# Designing a minibinder against a TnsA endonuclease N-terminal domain-containing protein

The target is a TnsA endonuclease N-terminal domain-containing protein from Gammaproteobacteria.

Target sequence: MQLWEQNPQWREADLYFDFSKAIRAIRFDDEDQKTFAHPMKAVDFVVEWEKQFWLIEVKDPECVQIPVQHRTRQQAQFRQDLLGGQLVEKHLFPKLRDTLIYLGLDAGIPAKPLRYLSLIGLETLEVAELEGLRNKLWQYAWVAGPKRGWHKPFDVHALNVSQWNRLLTQCPITRISHQSGDSNGQEGVA

Starting minibinder, the first incumbent: SNRPPTPEEKSDALILVRLANPASPDEMAELYRVAAQAILDGKDADETMVLLAQAQADYRRRQ

Predicted structure:
């Protein structure tokens, strides 16, 4: 059974998120919105769990929808933007900021502790590079807050798909292009 | 312990510590801290994650 066909709203391009255990999960489209003269930027998913609230942004330079002749160059450029801080400054932080503004103006920010999860679909990054990305985002997003601290817990994370699936087991991620008609077929391909 | 954790295992442990703060209920936060410490102490990371997943499932059943 193909879960990403039954729940297309839980799909971001080549990645399917199993939000079936969440209280609710909302697909916040749309990276195509690039200025304040257009709709505000938004993260890919907003997810409510019993005790916490997640904002999820996906950056997937491994996506098979990227033409193969551009994939290596785009992955190299993505890594350069990640290491140089442009990924945070120009993409990850503005999406968080605009999403929080939207939620605050619309229905209010949830009373639950908040996590901003950046899922990075590039398994060749070293874990130290992901840690550096998270630390830069931590500074930009003002996780420490004012001297008195924030009243509600707030943190940011950067994980690849392998780390996510090992550590966030309530919400498994499937890379759709790695699946065959046989759910076991991927491990046998050498 | 006899086997220092790999860089990947250290990264998993660091993420587990962060999952203990700020958003987790006290019982879940302790499960994350215990799992992180087991990995840093050189215990089998795969076994540690299986035990953590089982404990999380048990916690969720009680909610």

Nothing here was tested at the bench: the structures are computed models, and every effect on binding is a model's prediction.

## Variant 1: A20→M, S24→T, D44→N

This variant changes three binder positions: A20 near the end of helix 1, S24 in the loop after it, and D44 in the loop before helix 3. It is predicted to weaken binding, so the starting design remains the incumbent. In the incumbent, only S24 comes near the target, brushing R115. In the variant, T24 loses that touch, M20 grazes R115 instead, and the whole pose shifts, costing the binder's P22 its contact with the target's P153. The larger methionine may be hard to fit, but with three edits made together, none can be singled out.

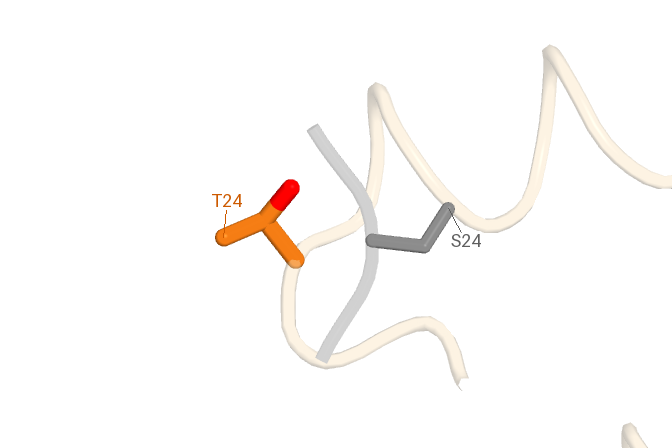
S24→T, with the old side chain in gray and the new one in orange; target residues are blue in these close-ups, but none lies close enough to be drawn here. Throughout, dashed lines are the polar contacts of just the one model drawn; the text goes by what most predictions agree on, which may be fewer bonds.

## Variant 2: L14→A, L19→K, A23→I

Two leucines of helix 1 and an alanine of the following loop change together. The variant is predicted to destabilize the complex severely, and the incumbent stays. Before the edits, L14 rests against the target's E131, L19 lies against R115 and L168 while its backbone hydrogen-bonds to R115, and A23 sits on P113. Afterwards the model finds no binding arrangement it can trust, so the new contacts cannot be read. One likely contributor is K19, which brings a positive charge towards the positively charged R115, though the shared result doesn't isolate it.

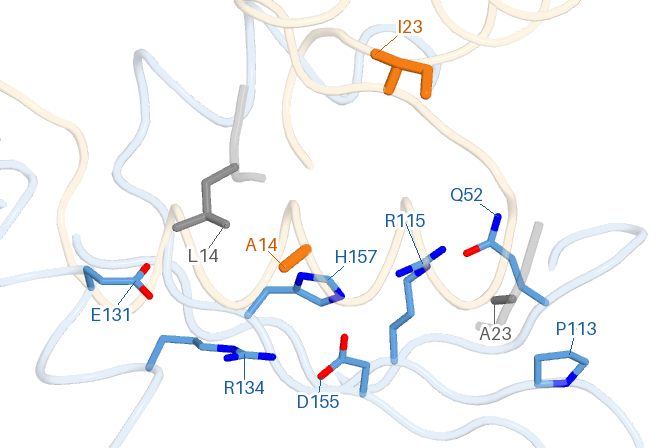
L14→A and A23→I, laid onto the incumbent's pose, with the target's P113, R115, E131 and R134 among the residues drawn.

## Variant 3: D44→N

Here the loop edit at D44 is made alone, replacing a negative side chain with a neutral one of similar size. The variant comes out behind in the prediction, and the incumbent is kept. Neither D44 nor N44 has a steady contact with the target, so the contacts don't explain the loss.

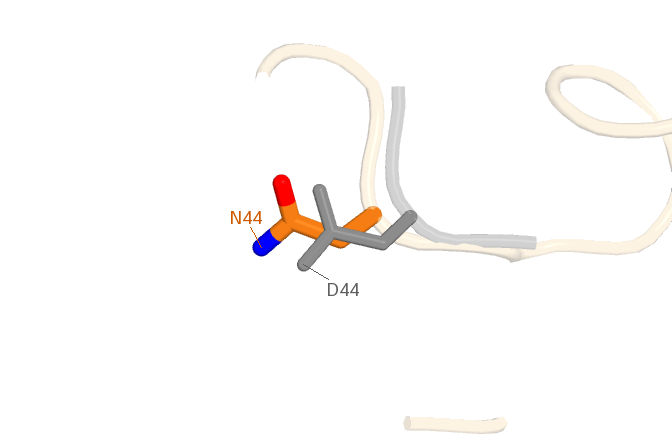
D44→N in the loop before helix 3, with no target residue close enough to be drawn.

## Variant 4: Y59→F

Y59 sits in helix 3, and this edit removes its hydroxyl group while keeping the aromatic ring. The variant is expected to be a weaker binder than the incumbent, which therefore stands. Neither the tyrosine nor the phenylalanine holds a steady contact with the target. Again, the interface offers no explanation.

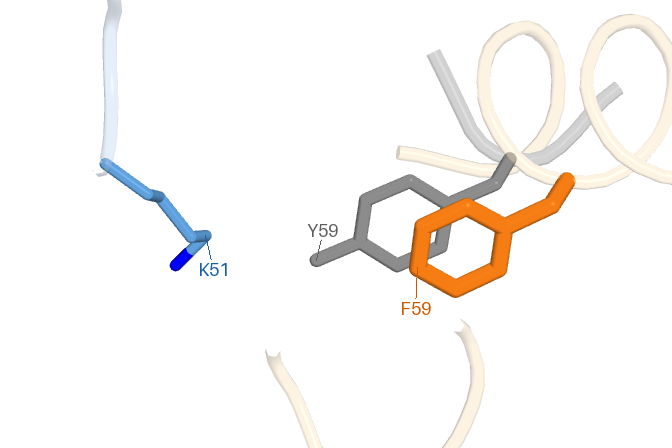
Y59→F in helix 3, with the target's K51 drawn nearby.

## Variant 5: L19→E

L19, near the end of helix 1, is now tested alone, with a negative charge in place of a greasy side chain. The edit is predicted to weaken binding greatly, leaving the incumbent unchanged. Leucine packs against the target's R115 and L168, and its backbone hydrogen-bonds to R115; with glutamate, no dependable pose emerges. A negative charge might have been hoped to suit R115, yet it doesn't rescue the variant. The likelier reading is that the site needs an apolar side chain, as L168 would suggest.

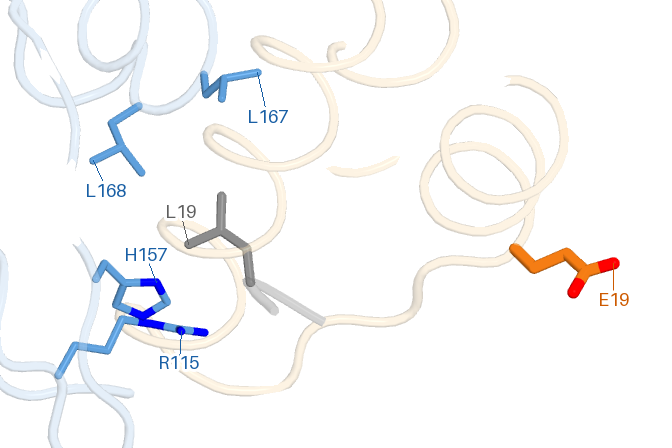
L19→E, laid onto the incumbent's pose, with the target's R115, H157, L167 and L168 drawn.

## Variant 6: S24→T, D44→N, V50→A

Two loop edits seen before, S24→T and D44→N, are joined by V50→A in helix 3. Together they are predicted to strengthen binding, and the variant becomes the new incumbent. T24 keeps the slight touch on the target's R115 that S24 had, while positions 44 and 50 have no steady target contact before or after. The contacts therefore don't account for the gain. D44→N fell behind when made alone, so its effect seems to depend on its companions, but nothing shows which of them matters.

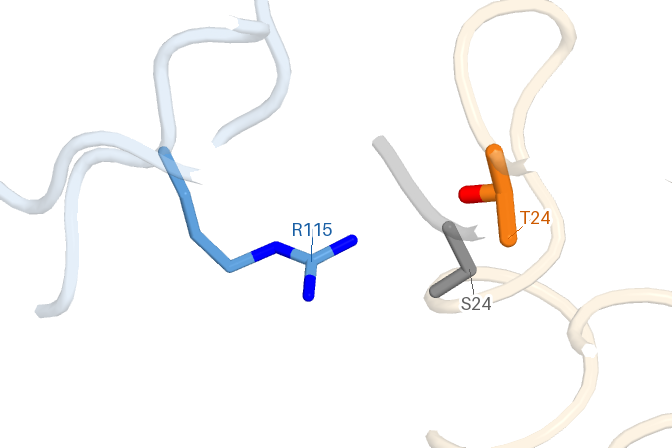
S24→T in the loop after helix 1, beside the target's R115.

## Variant 7: S11→Y, I15→V, M49→L

This variant alters S11 and I15 on helix 1 and M49 on helix 3. It comes out far behind in the prediction, so the incumbent carries on. S11 lies against the target's V127 and hydrogen-bonds to Q163, I15 packs against L159 and L167, and M49 also meets L167. None of these contacts can be followed into the variant, whose pose is unreliable. The bulk of tyrosine in place of a small serine is a plausible cause, but the edits aren't separated here.

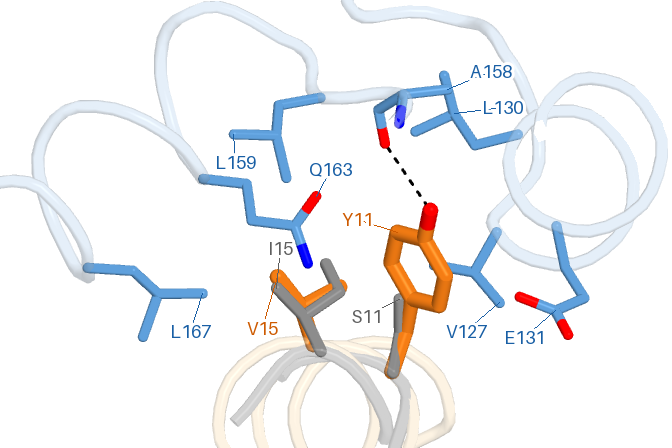
S11→Y and I15→V, with the target's V127, L159, Q163 and L167 among the residues drawn.

## Variant 8: A20→M, N44→D, A50→V

A20→M returns, this time with positions 44 and 50 set back to their starting residues. The variant is predicted to destabilize the complex by a wide margin, and the incumbent holds. M20 gains only a glancing touch on the target's R115. Meanwhile the pose moves, and two contacts made by unedited binder residues vanish: L16 with L167, and A23 with P113. The long methionine may disturb the fit of helix 1, but undoing two edits of the incumbent could also contribute.

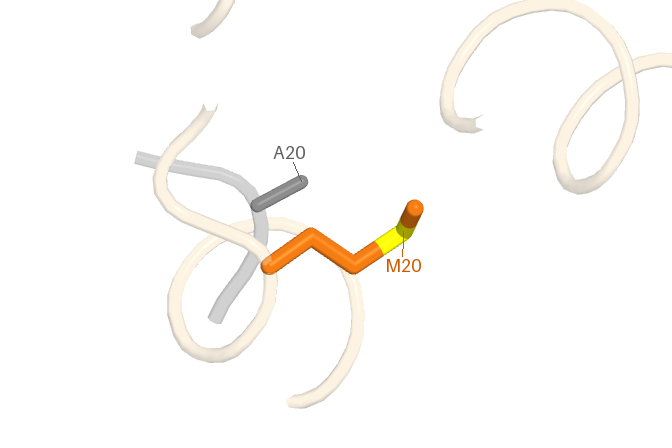
A20→M near the end of helix 1, with no target residue close enough to be drawn.

## Variant 9: A20→M

The same helix 1 edit is now made alone. It is expected to give a much weaker binder, and the incumbent is retained. Neither A20 nor M20 has a steady target contact, but the neighboring loop residue A23 loses its packing on the target's P113. This variant shows that A20→M is predicted to be harmful by itself. Its extra size, which buys no contact of its own, is the probable reason.

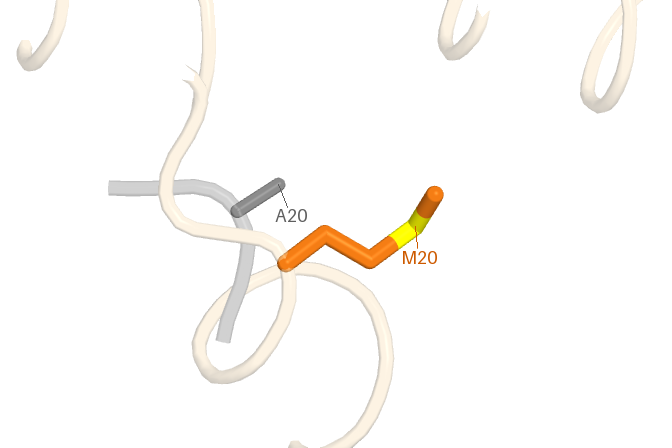
A20→M made alone, with no target residue close enough to be drawn.

## Variant 10: R18→V

R18, on helix 1, gives up its long, positively charged side chain for a short, apolar one. The variant is predicted to weaken binding drastically, so the incumbent is not replaced. R18 forms a salt bridge with the target's E131 and also packs along R134, despite the like charge there. With valine the model settles on no credible pose. Losing the charge that pairs with E131 probably costs more than is gained by easing the repulsion from R134.

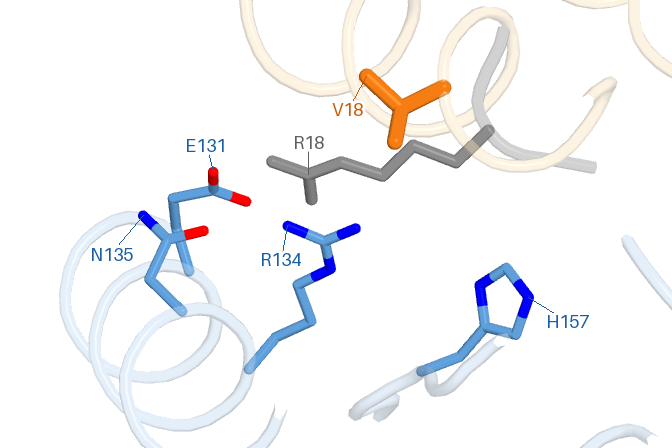
R18→V, laid onto the incumbent's pose, with the target's E131, R134, N135 and H157 drawn.

## Variant 11: A23→T

A23, in the loop after helix 1, takes on a slightly larger and more polar side chain. The variant falls far behind the incumbent in the prediction and is set aside. Alanine packs against the target's P113, whereas threonine has no steady contact with the target at all. A small apolar residue may simply suit the surface beside this proline better than a polar one.

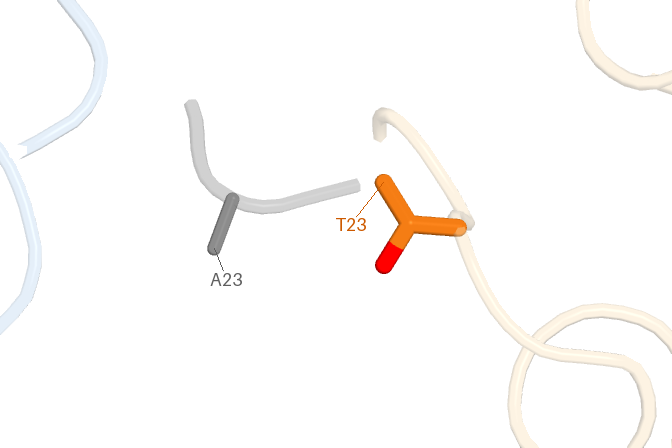
A23→T, with the incumbent laid onto the variant's pose and no target residue close enough to be drawn.

## Variant 12: D12→K, L16→M, L19→P

Three helix 1 positions change at once. The complex is predicted to be strongly destabilized, and the incumbent remains. D12 forms a salt bridge with the target's R166 and packs on L167; L16 also packs on L167; L19 covers R115, H157 and L168 while its backbone hydrogen-bonds to R115. The variant yields no trustworthy pose. Lysine would set a positive charge against R166, and proline is a poor fit within a helix, so either could be responsible.

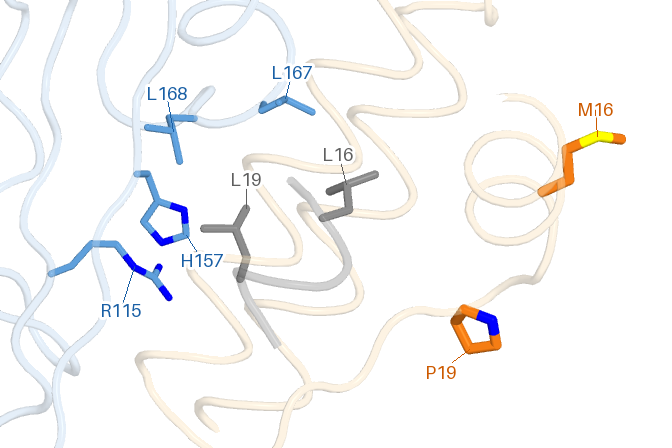
L16→M and L19→P, laid onto the incumbent's pose, with the target's R115, H157, L167 and L168 drawn.

## Variant 13: Y59→F

The helix 3 edit first tried on the starting design is repeated on the present incumbent. This time it is predicted to stabilize the complex by a large margin, and it is carried forward as the new incumbent. Position 59 still has no steady target contact, but the interface changes elsewhere. The binder's N21 packs on the target's P153, A45 packs on L167, and D46 hydrogen-bonds to T169; in exchange, N21 loses a hydrogen bond to D155 and A23 its packing on P113. The benefit thus appears indirect and dependent on the background, and the contacts don't show how the ring's lost hydroxyl brings it about.

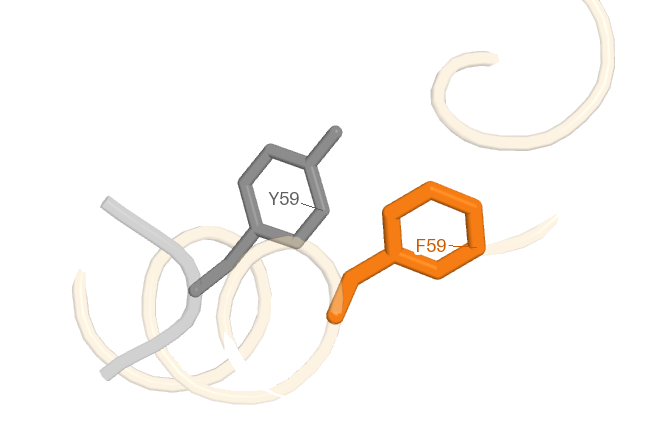
Y59→F, with the former incumbent laid onto the variant's pose and no target residue close enough to be drawn.

## Variant 14: T48→I

T48, in helix 3, is exchanged for a larger, apolar isoleucine. The prediction puts the variant level with the incumbent, which is kept. Neither residue has a steady contact with the target, which is consistent with so neutral a result.

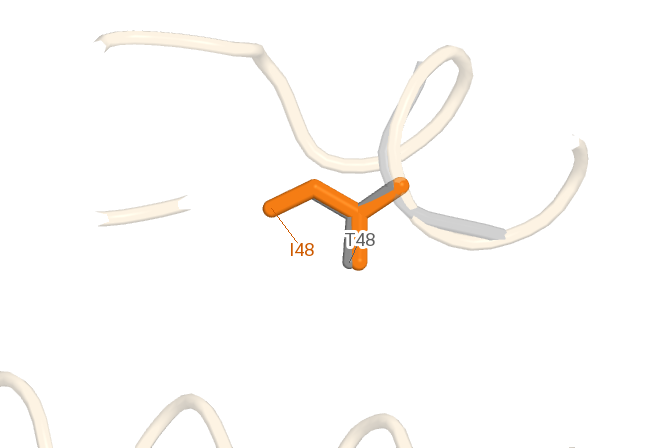
T48→I in helix 3, with no target residue close enough to be drawn.

## Variant 15: D12→S

D12, on helix 1, loses its negative charge and becomes a small, neutral serine. The variant is expected to be a far weaker binder, and the incumbent stays in place. Aspartate pairs with the target's positively charged R166 and rests on L167; with serine, no pose can be relied on. The missing charge is the simplest explanation, since serine cannot form a salt bridge with R166.

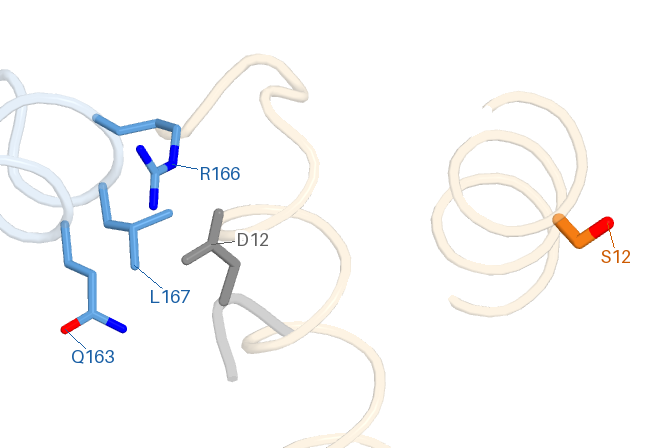
D12→S, laid onto the incumbent's pose, with the target's Q163, R166 and L167 drawn.

## Variant 16: D46→E

This helix 3 edit keeps the negative charge but lengthens the side chain. Predicted binding is essentially unchanged, so the incumbent is not displaced. D46 hydrogen-bonds to the target's T169, and E46 has no steady contact. That hydrogen bond therefore seems to contribute little on its own.

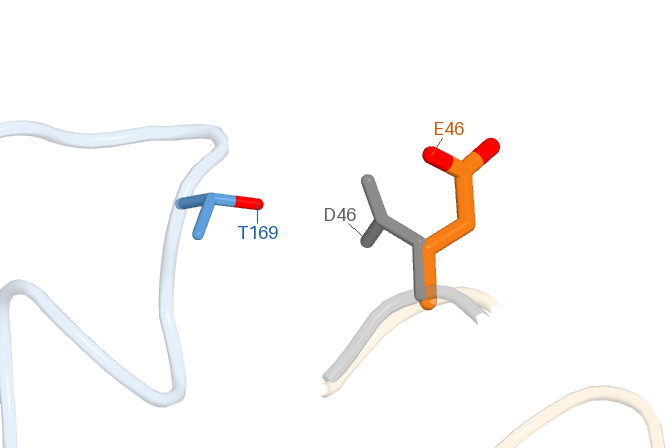
D46→E in helix 3, beside the target's T169.

## Variant 17: I15→V

I15, on helix 1, is trimmed to the slightly smaller valine, now without companion edits. The variant is predicted to bind about as well as the incumbent, which is retained. Valine still packs against the target's L159 and L167, and the binder's D12 adds a hydrogen bond to Q163. Both side chains are apolar and branched, which probably explains why the swap is tolerated.

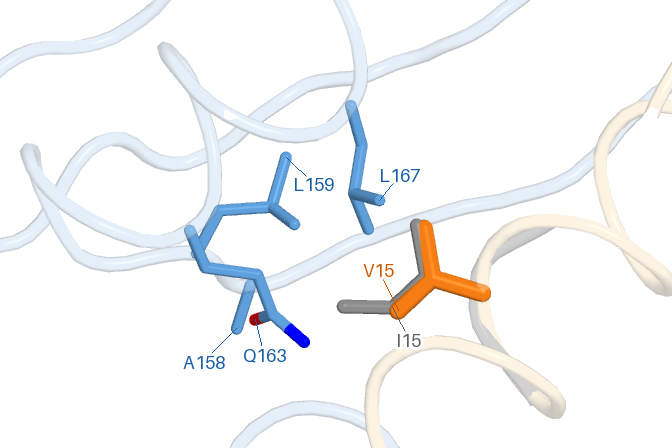
I15→V on helix 1, with the target's A158, L159, Q163 and L167 drawn.

## Variant 18: P7→R

P7, at the start of helix 1, gives way to a long, positively charged arginine. The variant is predicted to be a much weaker binder, and the incumbent stands. Proline only skims the target's V127, yet with arginine the model has no dependable pose to offer. A charged side chain is likely to be a poor match for apolar V127, though so slight a contact hardly explains so large a loss.

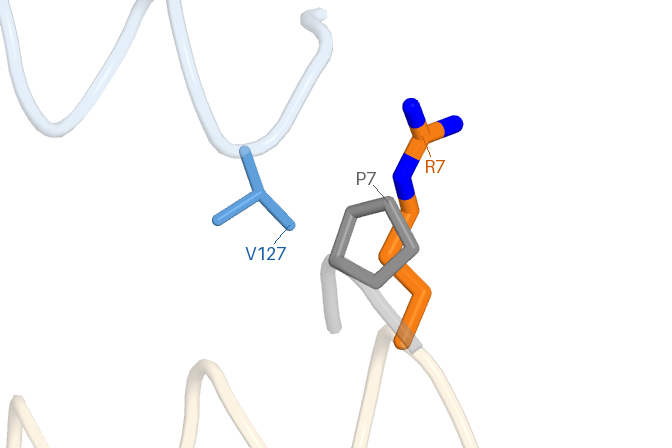
P7→R at the start of helix 1, beside the target's V127.

## The overall best design

The best design is the incumbent set by Y59→F, which also carries S24→T, D44→N and V50→A. It is predicted to bind far more strongly than the starting design.

Final sequence: SNRPPTPEEKSDALILVRLANPATPDEMAELYRVAAQAILDGKNADETMALLAQAQADFRRRQ

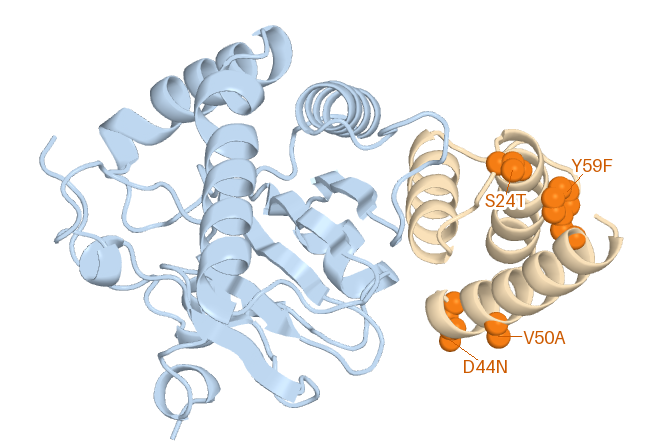
The whole final complex, with the target in pale blue, the binder in pale orange, and the side chains that differ from the starting design as orange spheres.

## What this target wants from a binder

The predictions favor a binder whose helix 1 carries most of the interface, with matched charges around a greasy center. Position 12 calls for a negative side chain to meet the target's R166, and position 18 for a positive one to meet E131; neutral replacements fare far worse at both. Position 19 should stay leucine, against R115 and L168: glutamate fails alone, while lysine and proline fail only in company. Position 15 accepts isoleucine or valine against L159 and L167.

S11 and L16 also make contacts worth keeping, towards V127 and Q163 and towards L167, but their replacements were tried only alongside other edits. Small residues look best at positions 20 and 23, where methionine and threonine respectively are predicted to be costly. The packing of A23 on P113 is not essential in itself, since the best design lacks it. Arginine at position 7 is also best avoided.

Helix 3 plays a supporting part through A45 and D46, and it tolerates D46→E and T48→I. Edits away from the interface still deserve testing, and retesting: Y59→F is predicted to hurt in one background and help greatly in another.